# Mutating a helical minibinder against a Curtobacterium Ig-like protein

The starting design was an 83-residue minibinder that laid two helices across the strands and loops of its target, an Ig-like domain-containing protein from Curtobacterium.

Target sequence: MNSDIGTYTKHEMINKTSKSGHGSQKLTYCVVARDNATCSVAKTTTATRSIAVDLGFSRAEVAGKLNVSASNSVSVQVSCTSPKLKKGEHWTAYPTGKTYSYKLRSTTYRDTGVVISGPTTSKTLKAFSPDGGIYCQ

Starting binder: HHHPDESPAARERRVARQNRFADEAARAAQEYMEELQAANGDGDDDELMDRIPRDFDRLFAQIDGGNMTEADLQQQIANIRNQ

A model of the two together, with the target as the first chain:
């Protein structure tokens, strides 16, 4: 880091929102072989925690600002049974959790407080933090 | 789906065969997904995981088309698995 020559960089997260829901990762699925039949899935697997970073922020730093773990994944036990479906239809398990939207902003100052670079603001970034649950559809 | 020129006995044979193939395809789809998850650890290949359902949808359509042999079924399952 080049801030040793009388500069420092301020990292901020702005426009943070969150929404409960499910991620897009397909954990597993089953397929119905008959009209009016059900299928079931049962499996222990992992759900991925995704955290987008930009502007020199670290994953751990962004995770801290989101108040989520920086770990890469969460173990999930998938167990669900479909309703009656049509032949060839799929029943898919997805991880539940929270989706975050945010921007990152970076500003470089002299030690005197004078702005020498920025503020620079990222595009809208996304994160998904699984909670260990599942959603089947 | 109806085949209007088909006898009741012929319909029963066709439906039974299509059902047997559908059972085999459904089992193959679930087994393949589970094998990939086990082999890839975290299951982080989203593109492959999205492609598998689409490939099996095509196989179910071929089964419903009524012209597939047992050898054709096995070849299509193998083709999907070897991509």
């Amino acid at each position: 880091m080049n801030s040793d020559i009388g500069t420092y960089t301020k990292h901020e997260m702005i426009n943070k929102t969150s929404k409960s829901g499910h991620g897009s990762q397909k954990l597993t699925y089953c397929v119905v072989a008959r009209d009016n039949a059900t299928c079931s899935v049962a499996k222990t697997t992992t759900a991925t925690r995704s955290i987008a970073v930009d502007l020199g922020f670290s994953r751990a730093e962004v995770a801290g600002k989101l108040n989520v773990s920086a770990s890469n994944s969460v173990s999930v036990q998938v167990s669900c049974t479909s309703p009656k479906l049509k032949k060839g239809e799929h029943w898919t398990a997805y991880p539940t959790g929270k989706t975050y939207s945010y921007k990152l902003r970076s500003t470089t100052y002299r030690d005197t407080g004078v702005v020498i670079s920025g503020p620079t603001t990222s595009k809208t970034l996304k994160a998904f933090s699984p909670d260990g649950g599942i959603y089947c559809q | 789906h109806h085949h209007p020129d088909e006898s009741p006995a012929a319909r029963e044979r066709r439906v039974a065969r299509q059902n047997r193939f559908a059972d085999e395809a459904a089992r193959a789809a679930q087994e393949y997904m589970e094998e990939l998850q086990a082999a890839n650890g975290d299951g982080d290949d989203d593109e492959l995981m999205d492609r598998i359902p689409r490939d099996f949808d095509r196989l179910f359509a071929q089964i419903d088309g009524g012209n597939m042999t047992e050898a054709d079924l096995q070849q299509q399952i193998a083709n999907i698995r070897n991509q």

On binder helix 1, N19 and D23 met target R34, the latter through a salt bridge, while A22, A26, A29, M33 and Q37 ran along target A33, V31, Y29 and L27. On helix 2, P53, D57, F60 and D64 covered target Y29, V31, K87, G88 and H90.

Every structure, and every verdict on whether binding rose, fell or held, came from computation rather than measurement. Each round mutated the baseline, meaning the best design so far.

## Round 1: D42N

Binder D42 sat in a loop without lasting target contact. As asparagine, it left predicted affinity about level, and the baseline stayed. N42 touched target T48 and formed a backbone hydrogen bond with it, but binder A29 lost its packing on target Y29, perhaps cancelling the gain.

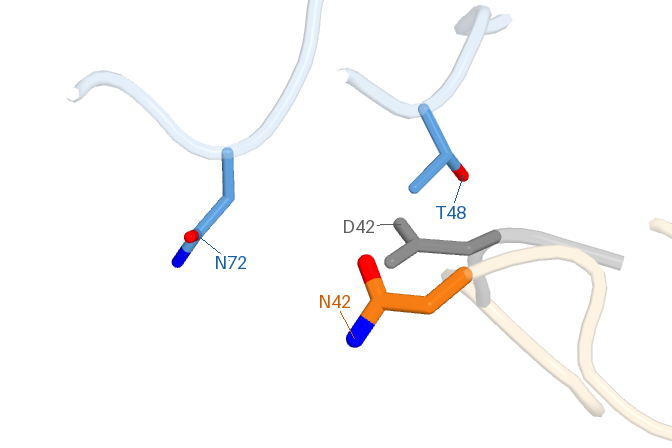
D42N near target T48 and N72, with the old side chain gray, the new one orange and target residues blue. In every panel, a dashed line is a polar contact in that particular model; the discussion ignores those that don't recur across predictions.

## Round 2: A22D, E34R, D64H

Binder A22 rested on target A33, E34 grazed target T28 and K43, and D64 paired with target K87. Predicted affinity decreased sharply, and no reliable pose emerged. Losing the salt bridge or putting arginine near lysine could each have hurt.

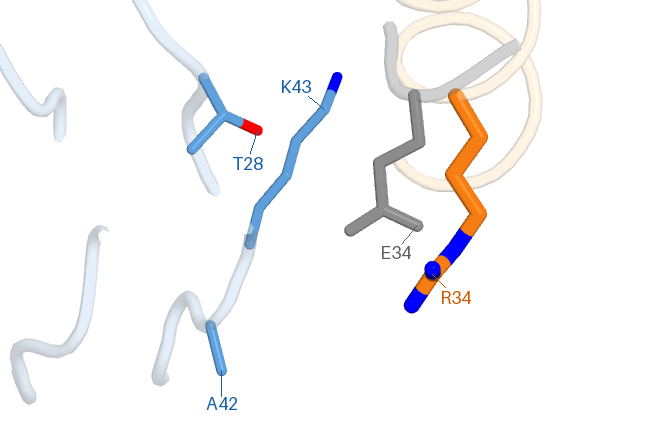
E34R overlaid on the earlier pose, beside target T28, A42 and K43.

## Round 3: Q37K

On binder helix 1, Q37 lay against target L27 and hydrogen-bonded to target T45. Lysine decreased predicted affinity. Its placement was uncertain, though nearby target K26 and K43 may have repelled it.

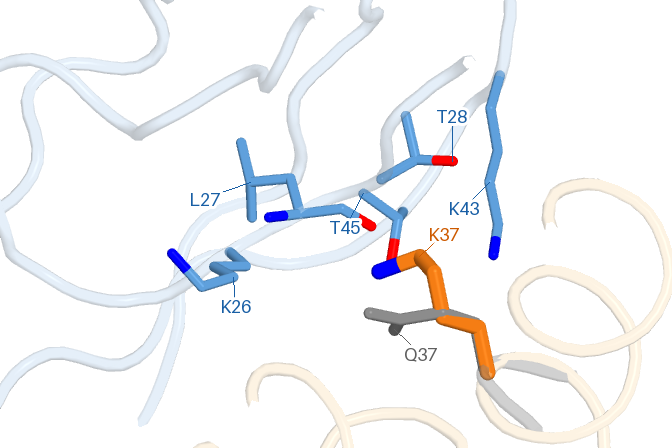
Q37K overlaid on the earlier pose, among target K26, L27, K43 and T45.

## Round 4: D45N

D45, on binder helix 2, had no persistent target partner. With its charge removed, predicted affinity decreased. The complex could not be modelled reliably, and the contacts offered no explanation.

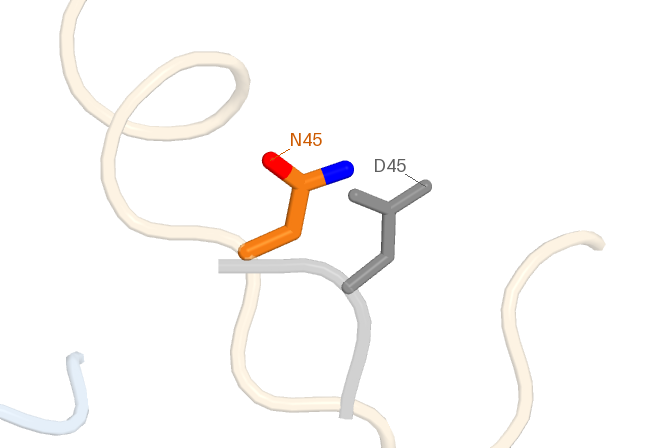
D45N, with no target residue close enough to draw.

## Round 5: Q37M, G41E, N67D

Binder Q37 touched target L27 and T45, whereas loop residues G41 and N67 had no regular contacts. Predicted affinity increased, and this became the baseline.

M37 spread over target K26, L27 and T28, E41 brushed target T48, and D67 remained unengaged. Binder A29 lost its packing on target Y29, and D57 its hydrogen bond to target H90. Methionine's flexible nonpolar chain plausibly suited the strand surface, but its contribution was not isolated.

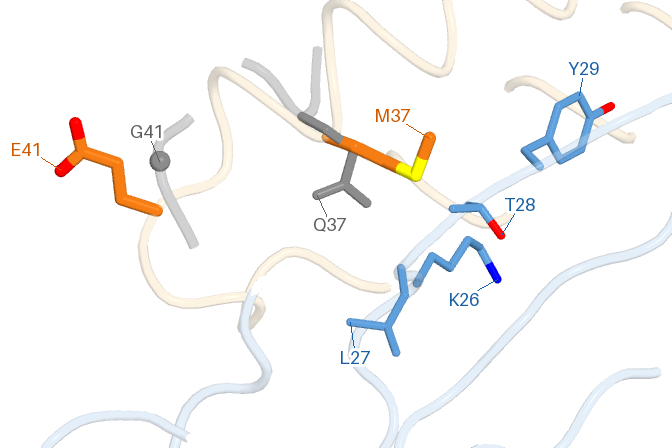
Q37M and G41E, with target K26, L27, T28 and Y29.

## Round 6: Q30E, F60M, D64T

Binder Q30 skimmed target Y29 and C30, F60 covered target V31, K87 and G88, and D64 bridged to that same lysine. A large decrease in predicted affinity followed, with no dependable pose. Removing both the ring and the acid around target K87 was a possible cause.

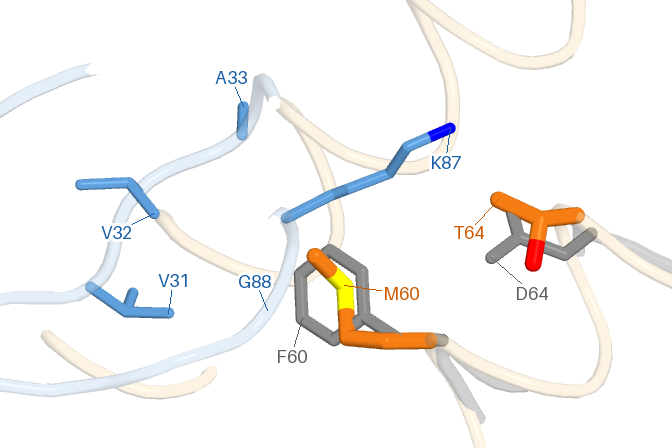
F60M and D64T overlaid on the earlier pose, near target V31, K87 and G88.

## Round 7: A29K

Binder A29, on helix 1, only just reached target Y29 and V31. Predicted affinity decreased with lysine there. K29 packed against both and hydrogen-bonded to the target G88 backbone, but losses elsewhere included the salt bridge from binder D50 to target K26. The longer chain may have pushed the helices out of position.

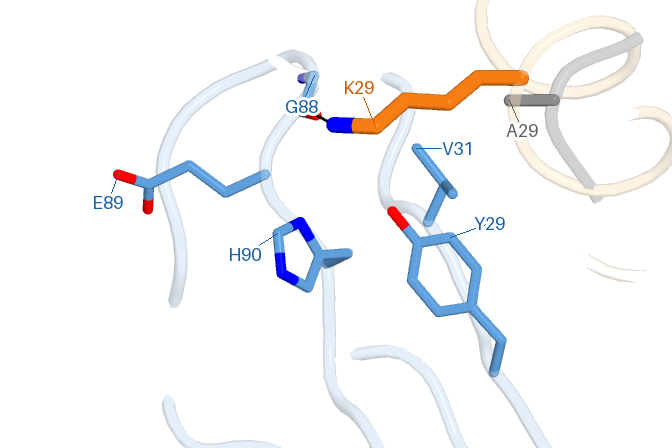
A29K among target Y29, V31, G88 and H90.

## Round 8: D46E, F60Y, D64E

Along binder helix 2, D46 hydrogen-bonded to target S24, while F60 and D64 met around target K87. These conservative mutations decreased predicted affinity steeply and left the pose unresolved. Each enlarged a side chain, suggesting limited room at one or more sites.

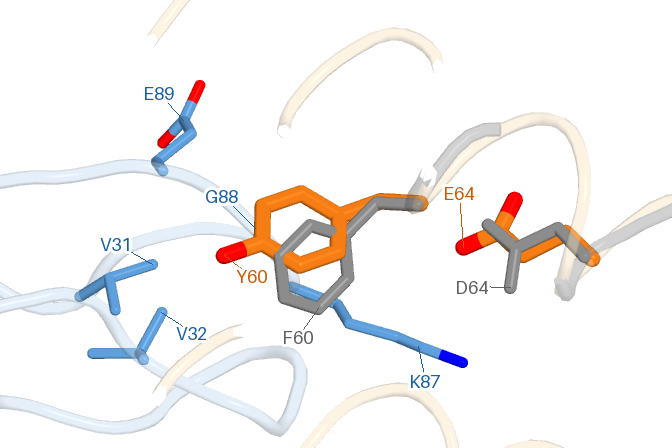
F60Y and D64E overlaid on the earlier pose, near target V31, K87 and G88.

## Round 9: P53M

Binder P53, within helix 2, leaned on target Y29. Methionine produced a large increase in predicted affinity and entered the baseline.

M53 nestled against target K26, Y29 and H90, its backbone hydrogen-bonding to the histidine. Binder Q30 and M37 also gained contacts with target Y29, although some packing on target A33 and L27 disappeared. Methionine probably filled space that proline could not reach, and restoring a backbone NH may have steadied the helix.

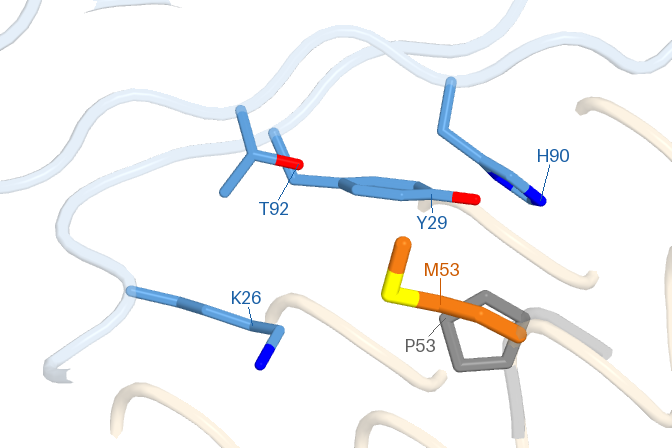
P53M among target K26, Y29, H90 and T92.

## Round 10: N19Q, Y32L, D45N

Binder N19 met target R34 through packing and a backbone hydrogen bond; Y32 and D45 had no lasting contacts. Predicted affinity increased, so all three mutations were carried forward.

Q19 hydrogen-bonded to target R34 and the target A33 backbone, while L32 and N45 stayed off the interface. No mutation could be singled out, and D45N alone had been unfavorable on the starting design.

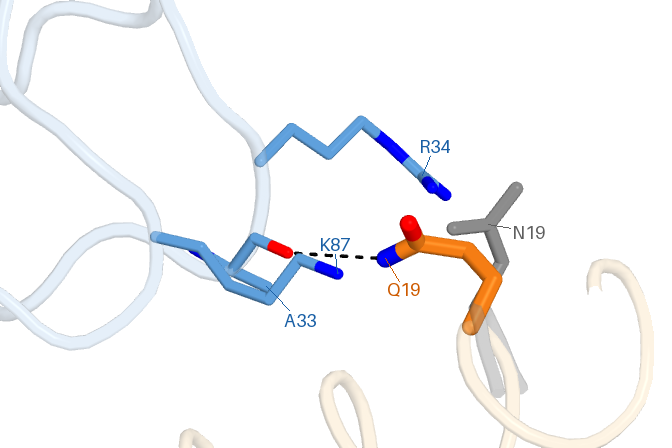
N19Q beside target A33, R34 and K87.

## Round 11: A22E, Q30W, M37E

Binder A22 now touched target K87, Q30 held target Y29, and M37 lay across target K26, T28 and Y29. Predicted affinity decreased greatly. No trustworthy pose remained, possibly because tryptophan crowded the strand or glutamate put charge where nonpolar packing had been.

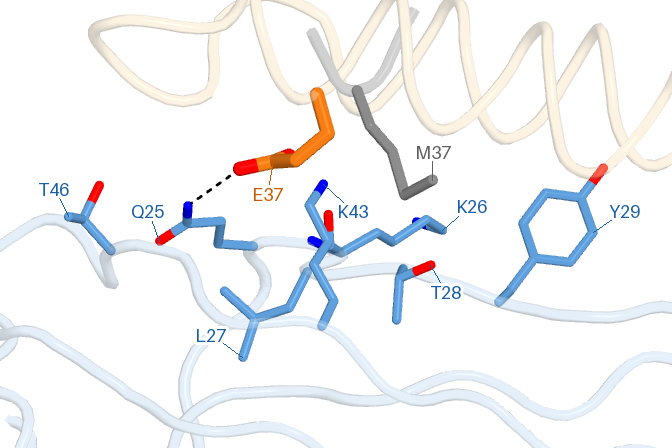
M37E near target K26, T28, Y29 and K43.

## Round 12: Q19N

Binder Q19 hydrogen-bonded to target A33 and R34. Restoring asparagine left predicted affinity essentially unchanged, and the baseline kept Q19. N19 still engaged target R34 but lacked the bond to A33. That bond seemed dispensable, hinting that round 10 owed its gain to Y32L, D45N or both, for reasons the contacts did not show.

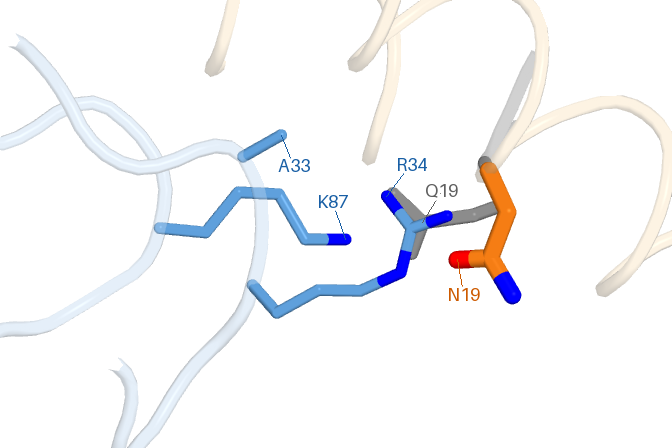
Q19N beside target A33, R34 and K87.

## Round 13: Q30M

Binder Q30 packed against target Y29 and hydrogen-bonded to its backbone. Predicted affinity held steady with methionine, which was not adopted. M30 covered target Y29, C30 and V31, and binder E34 gained a salt bridge to target K43. The new contacts apparently offset the lost hydrogen bond and reduced packing by binder A22 and A26.

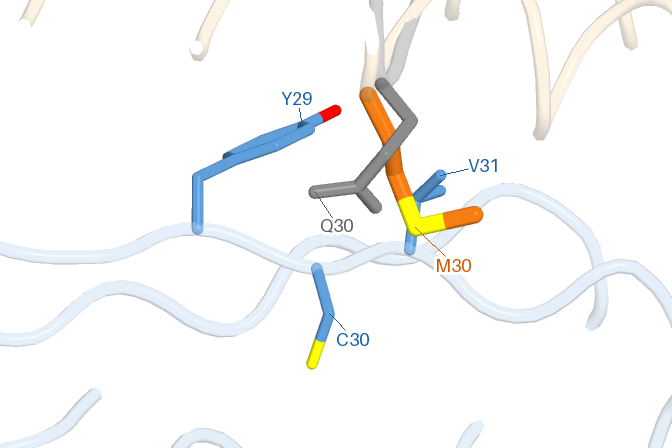
Q30M along target Y29, C30 and V31.

## Round 14: M33Y, D50E, M53I

Binder M33 and M53 both pressed on target K26 and Y29, and D50 paired with that lysine. The decrease in predicted affinity was large, and the binder found no convincing placement. A bulky ring and a branched chain may have fitted poorly where methionines could flex.

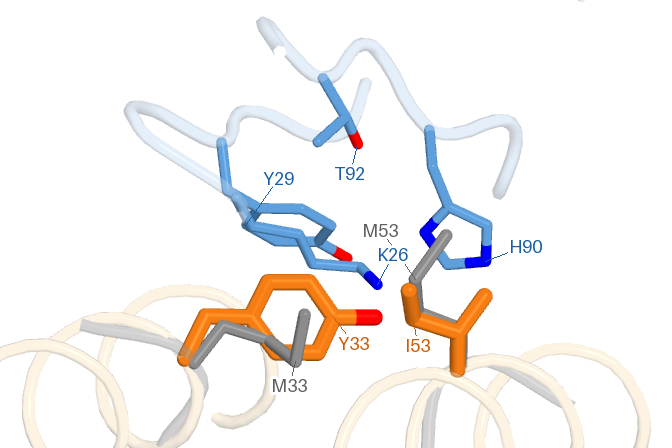
M53I and M33Y overlaid on the earlier pose, near target K26, Y29 and H90.

## Round 15: Q19N, A22L, M53A

Binder Q19 contacted target A33 and R34, A22 met target K87, and M53 reached target K26, Y29 and H90. Predicted affinity decreased. N19 still touched target R34, L22 made only glancing contacts, and A53 scarcely reached target H90. Since Q19N alone was neutral, lost methionine packing was a likely cause, though A22L could have contributed.

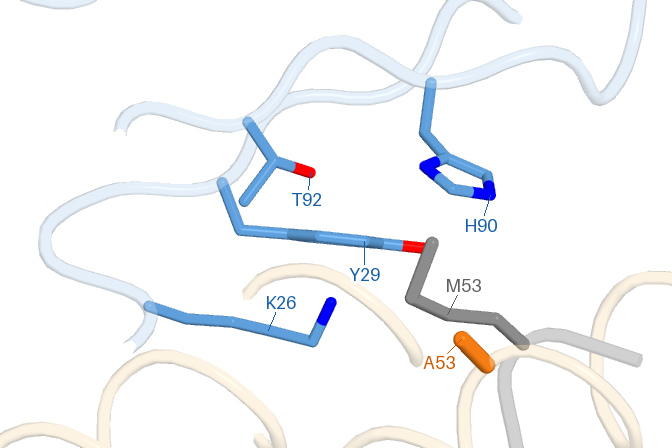
M53A among target K26, Y29, H90 and T92.

## Round 16: A22L, A29T, M37Q

On binder helix 1, A22 touched target K87, A29 grazed target Y29 and V31, and M37 covered target K26, T28 and Y29. Together, the mutations decreased predicted affinity sharply.

L22 made little contact, T29 met target Y29, and Q37 turned to target L27 and K43. Binder M53 lost its hydrogen bond to target H90. Enlarging both alanines while removing methionine may have unseated the binder.

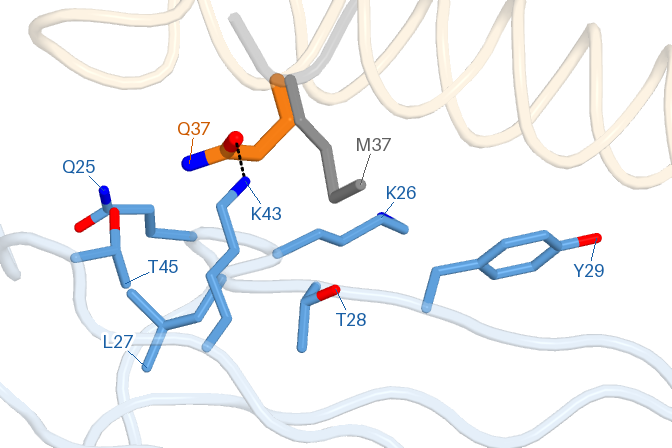
M37Q near target K26, L27, Y29 and K43.

## Round 17: Q19N, Q30E, D57N

Binder Q19, Q30 and D57 had hydrogen bonds to target R34, Y29 and H90, respectively. Predicted affinity showed a steep decrease, without a credible pose. Q19N had been tolerated, pointing toward the other two. Glutamate cannot normally donate a hydrogen bond as glutamine does, and asparagine might hold histidine less well than aspartate.

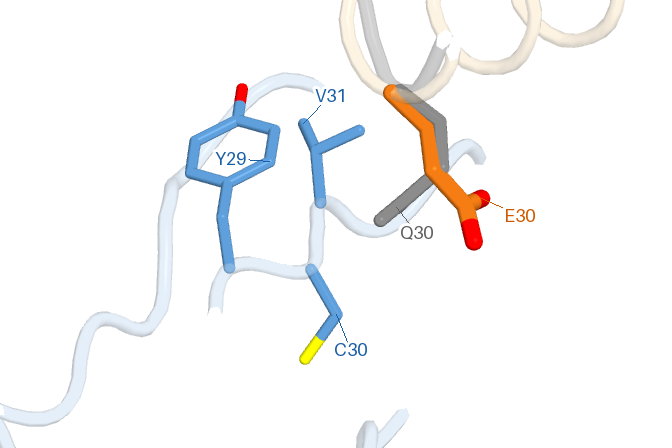
Q30E overlaid on the earlier pose, along target Y29, C30 and V31.

## Round 18: Q19W, M33L, D50Y

Binder Q19 engaged target A33 and R34, M33 lay on target K26 and Y29, and D50 balanced the lysine's charge. Predicted affinity decreased heavily. The pose was indeterminate; the missing acid or the added aromatic bulk could have been responsible.

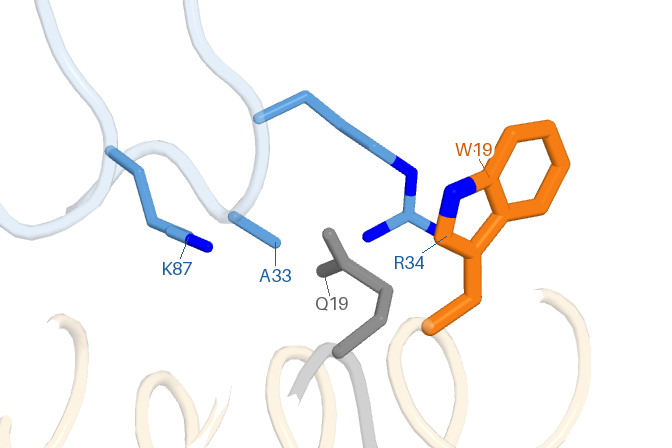
Q19W beside target A33, R34 and K87.

## Round 19: A26V, M53T, F60M

Binder A26 sat against target A33, M53 against target K26, Y29 and H90, and F60 against target K87 and G88. The result was a large decrease in predicted affinity and no settled pose. Reshaping three packing residues at once probably spoiled the fit.

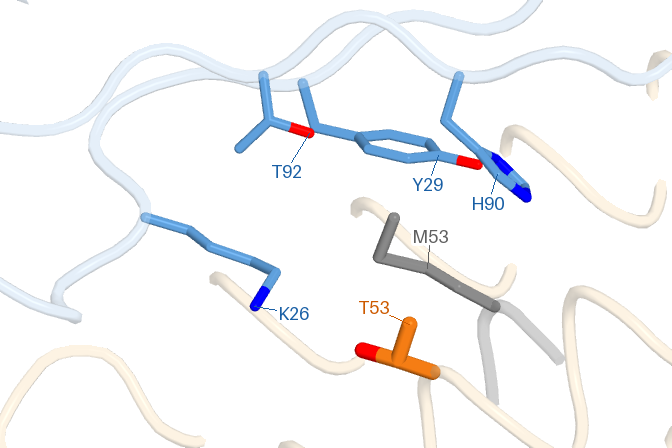
M53T overlaid on the earlier pose, among target K26, Y29 and H90.

## The final design

The best design came from round 10 and carried N19Q, Y32L, Q37M, G41E, D45N, P53M and N67D. Its predicted affinity was far above the start's, and its interface was modelled with confidence.

Final binder: HHHPDESPAARERRVARQQRFADEAARAAQELMEELMAANEDGDNDELMDRIMRDFDRLFAQIDGGDMTEADLQQQIANIRNQ

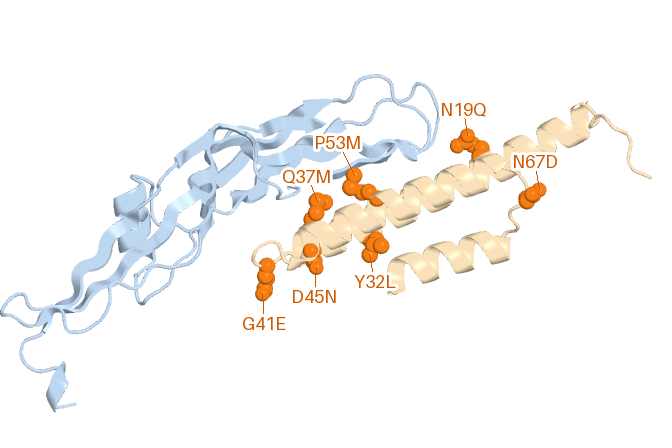
The final complex, with the target pale blue, the binder pale orange and side chains that differ from the start as orange spheres.

## What this target wants from a binder

The predictions favored flexible nonpolar side chains around target K26 and Y29, supplied by binder M33, M37 and M53. Only M53, which also reached target H90, had its benefit isolated. Binder F60 extended the packing to target K87 and G88.

Around this patch, the favored designs kept aspartates: binder D23, D50 and D64 paired with target R34, K26 and K87, while binder D46 and D57 hydrogen-bonded to target S24 and H90. Binder position 19 accepted asparagine or glutamine, and position 30 glutamine or methionine.

The predictions disfavored lysine at binder positions 29 and 37. Less directly, through combined mutations, they argued against enlarging binder A22 or A26, putting glutamate or tryptophan at 30, shortening or branching M53, and replacing M33, F60 or the interface aspartates of helix 2.